# Fitting a nanobody to a sigma-70 region 4 domain

A site that mixes aromatic side chains, charged groups and an extended loop asks a binder to cover nonpolar surface without stranding polar groups away from water. That was the problem posed by this target, an RNA polymerase sigma-70 region 4 domain-containing protein.

Target sequence: MANQGASGVENADLPRTEWERLIDEWIFNERDRGILKRRLLDGITFERLAEEFDLSERHVKNIVYKGTDKIFKHI

Starting nanobody: QVQLVESGGGLVQAEGSLRLSCLVSGDIDFFDLAGWYRQAPGKQREFVARIFALGTTEYADSVRGRFTISKDNSKKTLYLQMGSLQPEDTAVYYCRLRLIKSYWGQGTQVTVSS

The predicted pose of the binder on its target:
């Protein structure tokens, strides 16, 4: 099976608890963990997250993009 | 609900080019990990290309240097520019958007004749 080299993860969705574990394992800042969990697990928009965490949308996007890319490189 | 619709497939001669598009619609405002996969008759679906949120790209070895993935977040569209096409590139091409759940398009047929 010549693809990304990921075990079964590339082709199958992980359960919510596995995503929570990955976020907790690779994202050390508690605020950033909260933002990522709300974005990735609950589908909250960047605009809403900016309001909830009192950050600019640009700052929220940066946190999410860096965090998501980091998590995806370890699966 | 989120829908992905591929377009741009068709019949092309070897060494030709095609540009695939994937329009994302629905209640989603961003791509985190987006990519293209393909499935030829009798084969398993295989990875072609992906683009990460910050713009980093990855390609299968078989297409590196010939294909280019890109996206336009404002148009909610993912692209695959395919050049130097060969008969072995013949397949149904699928776009994929991955958050916690994967969303797949219905596929677009690419047929490369010699």

All structures and binding changes were computed predictions, with nothing measured. Numbering runs sequentially along each chain and follows no antibody convention. Each mutant was compared with the best design so far, called the parent sequence.

## Serine 102 to arginine

Ser102, in the nanobody's CDR3, made two kinds of hydrogen bond to target Asp13, one through the backbone. Predicted affinity fell with arginine. A salt bridge might have seemed plausible, but the complex could not be modelled reliably, leaving the cause unknown.

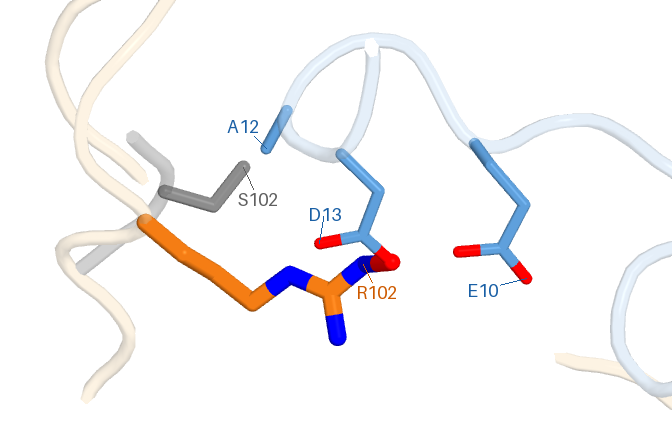
Serine 102 to arginine near target Glu10, Ala12 and Asp13, with the old side chain gray, the new one orange and target residues blue. Dashes in these pictures mark polar contacts in a single prediction; only those that persist from model to model count as bonds in the text.

## Arginine 50 to leucine and serine 102 to histidine

Arg50 in CDR2 had no steady partner, while Ser102 bonded to target Asp13. The double mutant was predicted to bind more weakly. Its placement was uncertain, and neither replacement could be blamed alone.

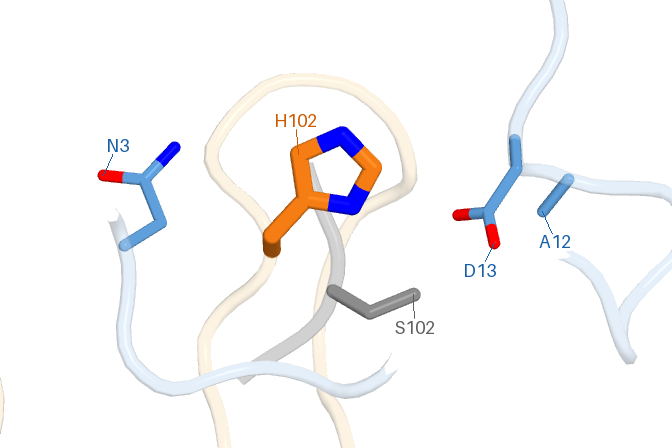
Serine 102 to histidine, with target Asn3, Ala12 and Asp13.

## Leucine 99 to asparagine

Leu99 in CDR3 only grazed target Trp19, Leu40 and Phe72. The modelled interaction got stronger, and asparagine was carried forward. Asn99 still brushed Trp19 and Phe72, but the nanobody shifted. Its Phe52 reached target Lys73, while Ile100 left target Leu41 and Ser102 kept only its backbone bond. The benefit may have come from this repositioning.

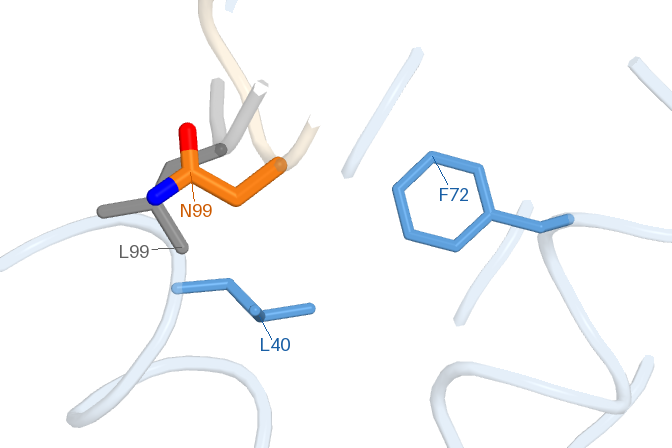
Leucine 99 to asparagine, with target Leu40 and Phe72.

## Phenylalanine 30 to histidine

Phe30 in CDR1 lay against target Tyr65. Histidine was predicted to be harmful. It kept that contact, so the smaller, more polar ring was probably a poorer partner for tyrosine.

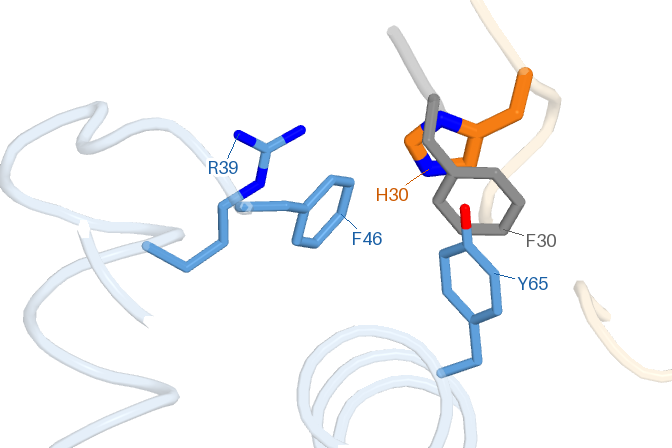
Phenylalanine 30 to histidine, with target Arg39, Phe46 and Tyr65.

## Phenylalanine 30 to serine and asparagine 99 to isoleucine

Phe30 rested on target Tyr65, and Asn99 skimmed target Trp19 and Phe72. Replacing both lowered predicted affinity. Ser30 hydrogen-bonded to target Arg39, and Ile99 settled against target Ala12, Trp19 and Phe72. The nanobody moved, gaining CDR1 contacts but losing CDR2 contacts with target Lys66, Asp69 and Lys73. Those losses and the missing ring may have outweighed the gains.

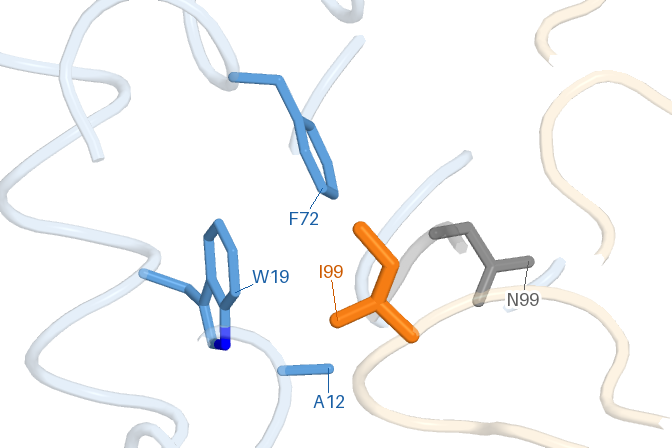
Asparagine 99 to isoleucine, with target Ala12, Trp19 and Phe72.

## Alanine 34 to leucine and isoleucine 100 to valine

Ala34 in CDR1 made no consistent contact, whereas Ile100 in CDR3 sat against target Trp19 and Leu40. Predicted affinity rose sharply, and both replacements entered the parent sequence. Val100 kept the same partners, Leu34 had none, and binder Arg50 gained a hydrogen bond to the backbone of target Phe72. Better packing within the nanobody or a closer fit by valine could have contributed, but the two were not separated.

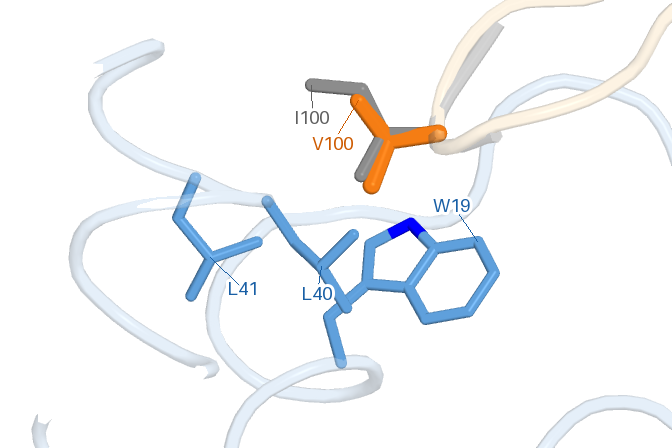
Isoleucine 100 to valine, with target Trp19, Leu40 and Leu41.

## Phenylalanine 52 to glycine and asparagine 99 to serine

Phe52 in CDR2 spanned target Asp69, Phe72 and Lys73, while Asn99 lightly touched target Trp19 and Phe72. The pair was predicted to be severely damaging, and no dependable arrangement emerged. Loss of the broad aromatic surface was the likelier cause, though it was not tested alone.

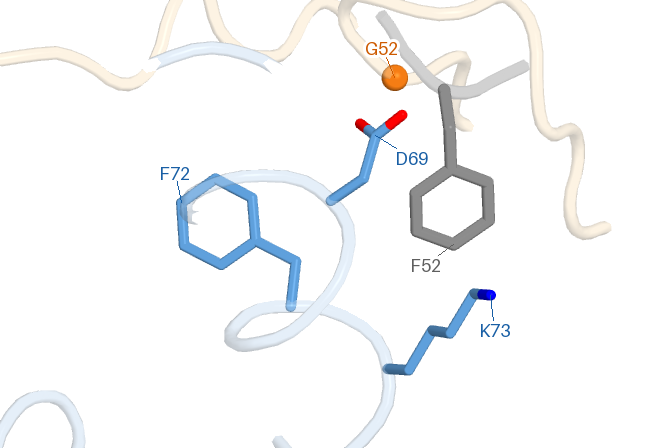
Phenylalanine 52 to glycine, with target Asp69, Phe72 and Lys73.

## Arginine 50 to glutamate

Arg50 now hydrogen-bonded to the backbone of target Phe72 and Ile75. With glutamate, the modelled interaction got much weaker. Glu50 found no lasting partner, and the nanobody shifted. The end of a helix exposes carbonyl oxygens, which probably suited arginine's donors and repelled a carboxylate.

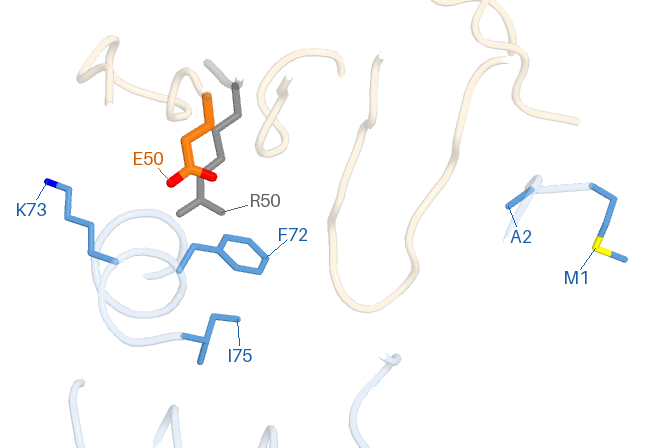
Arginine 50 to glutamate, with target Phe72, Lys73 and Ile75.

## Lysine 101 to arginine

Lys101 in CDR3 scarcely reached target Asp13. Arginine was predicted to be tolerated, with no clear gain, so lysine stayed. The new side chain was equally peripheral, consistent with a mild exchange that preserved charge.

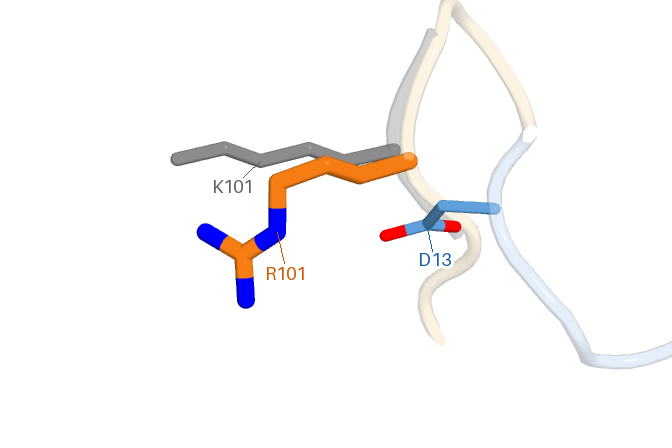
Lysine 101 to arginine, with target Asp13.

## Aspartate 32 to leucine

Asp32 in CDR1 had no stable contact with the target. This mutant was predicted to bind more tightly and became the parent sequence. Leu32 nestled against target Tyr65, Thr68 and Phe72. Binder Phe30 gained contacts with target Arg39, Phe46 and Tyr65, as binder Asp29 and Phe31 left that tyrosine. Leucine probably covered a largely nonpolar patch where a carboxylate would have been costly to bury.

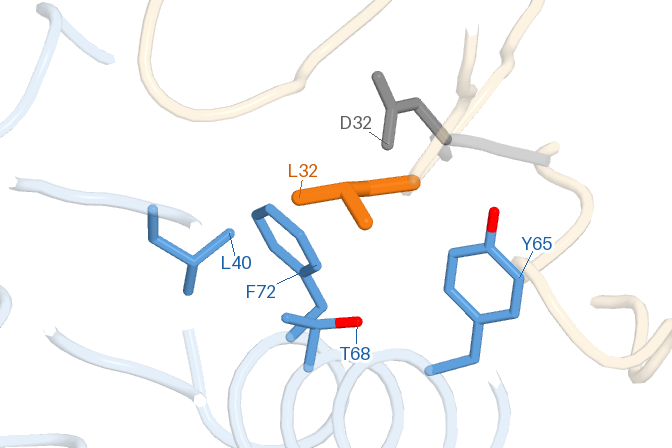
Aspartate 32 to leucine, with target Leu40, Tyr65, Thr68 and Phe72.

## Valine 100 to tryptophan

Val100 fitted against target Trp19 and Leu40. Tryptophan brought a steep fall in predicted affinity. It kept Trp19 and reached target Arg16 and Leu41, but lost Leu40. The indole was probably too large to sit where valine had.

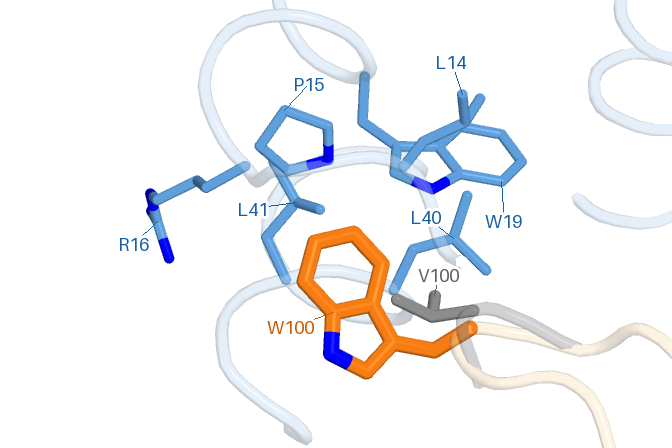
Valine 100 to tryptophan, with target Arg16, Trp19, Leu40 and Leu41.

## Lysine 101 to histidine

Lys101 still made only glancing contact with target Asp13. The modelled interaction weakened with histidine. His101 had no regular partner, binder Leu32 left target Phe72, and binder Arg96 and Ser102 lost hydrogen bonds to target Asn11 and Asp13. Since arginine had been tolerated, positive charge may have helped hold CDR3 beside this acidic loop.

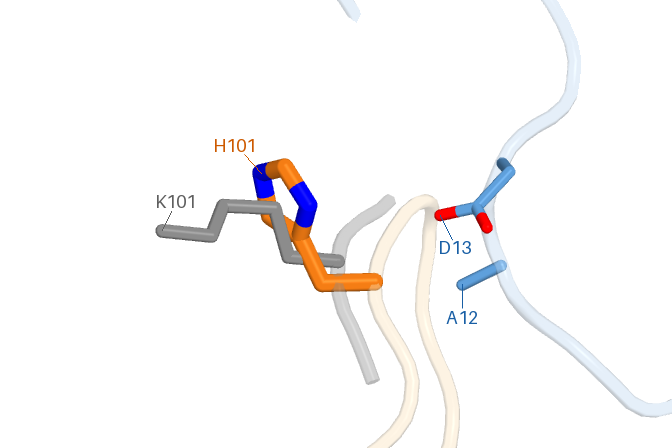
Lysine 101 to histidine, with target Ala12 and Asp13.

## Leucine 33 to phenylalanine and alanine 53 to threonine

Leu33 in CDR1 leaned on target Phe72. Ala53 in CDR2 touched target Tyr65 and made a backbone hydrogen bond to target Asp69. Together the replacements were predicted to be very harmful. Both added bulk against the same helix, so crowding was plausible, but the structure was too uncertain to show it.

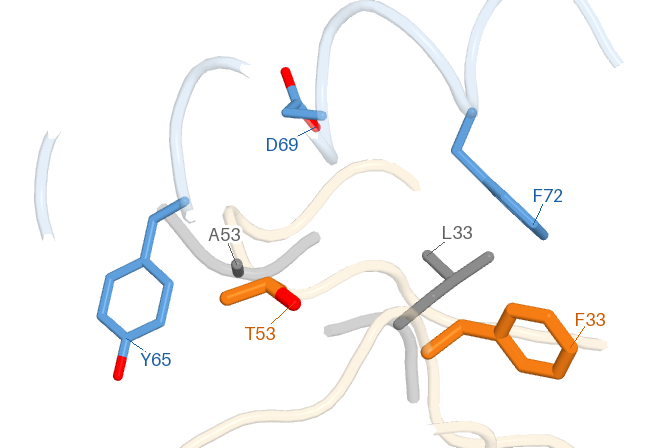
Alanine 53 to threonine and leucine 33 to phenylalanine, with target Tyr65, Asp69 and Phe72.

## Serine 102 to proline

Ser102 retained its backbone hydrogen bond to target Asp13. Predicted affinity hardly moved with proline, which was not kept. In a shifted complex, Pro102 lay along target Asn11, Ala12 and Asp13, and binder Arg96 switched from target Asn11 to Glu10. New packing may have offset the lost bond.

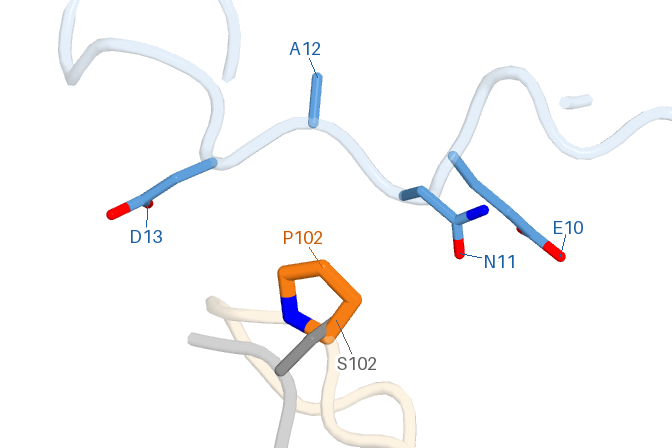
Serine 102 to proline, with target Glu10, Asn11, Ala12 and Asp13.

## Arginine 96 to asparagine

Arg96 in CDR3 hydrogen-bonded to the backbone of target Asn11. The mutant was predicted to bind far more weakly. Asn96 made no persistent contact, and binder Ser102 lost its bond to target Asp13, although binder Arg98 gained one to target Ala12. Asparagine presumably lacked the reach and charge to secure the loop.

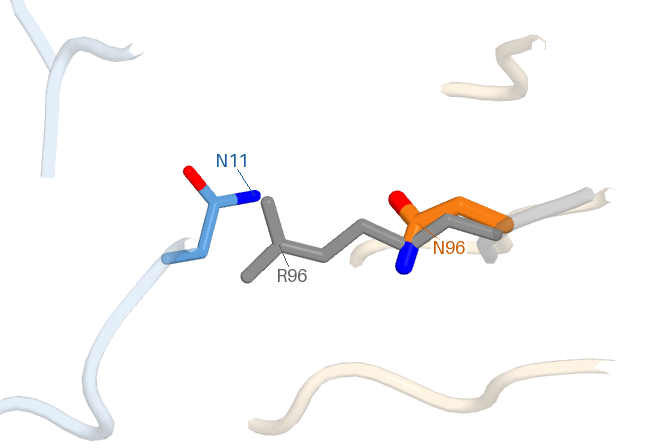
Arginine 96 to asparagine, with target Asn11.

## Leucine 33 to phenylalanine

Leu33, resting on target Phe72, was now replaced alone. Predicted affinity fell a long way. Phe33 still touched Phe72, but the nanobody shifted, suggesting that the ring did not fit the existing arrangement. This replacement could therefore account for the earlier double mutant's result, leaving the effect of threonine 53 unknown.

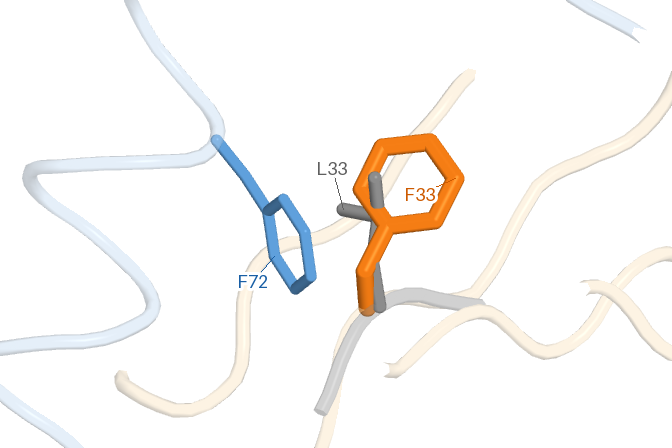
Leucine 33 to phenylalanine, with target Phe72.

## The final design

The best design combined leucine 99 to asparagine, alanine 34 to leucine, isoleucine 100 to valine and aspartate 32 to leucine. It was predicted to bind far more tightly than the starting nanobody, with a confidently modelled interface.

Final sequence: QVQLVESGGGLVQAEGSLRLSCLVSGDIDFFLLLGWYRQAPGKQREFVARIFALGTTEYADSVRGRFTISKDNSKKTLYLQMGSLQPEDTAVYYCRLRNVKSYWGQGTQVTVSS

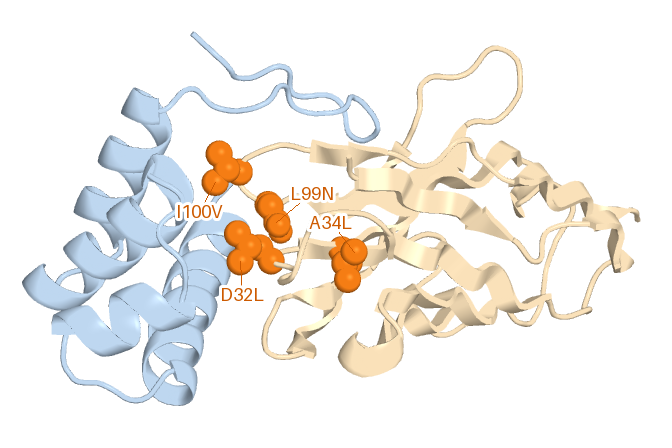
The final complex, with the target pale blue, the nanobody pale orange and side chains that differ from the start as orange spheres.

## What this target wanted

The predictions favored nonpolar cover for the target helix bearing Tyr65 and Phe72, using phenylalanine at binder positions 30 and 52 and leucine at 32 and 33. Backbone bonds from binder Ala53 and Leu54 to target Asp69, and a salt bridge from binder Asp29 to target Arg39, accompanied that packing. Target Trp19 and Leu40 suited a compact aliphatic residue at binder position 100, best as valine paired with Leu34, while asparagine was preferred to leucine at 99.

Among charged residues, the models favored arginine at binder positions 96 and 50 for reaching target backbone, although the Arg50 bonds were not among the final contacts. They also preferred lysine or arginine at 101, beside serine or proline at 102. They argued against large aromatics at 33 or 100, a negative charge at 50, a short side chain at 96, and giving up the phenylalanine at 30 or, less certainly, at 52.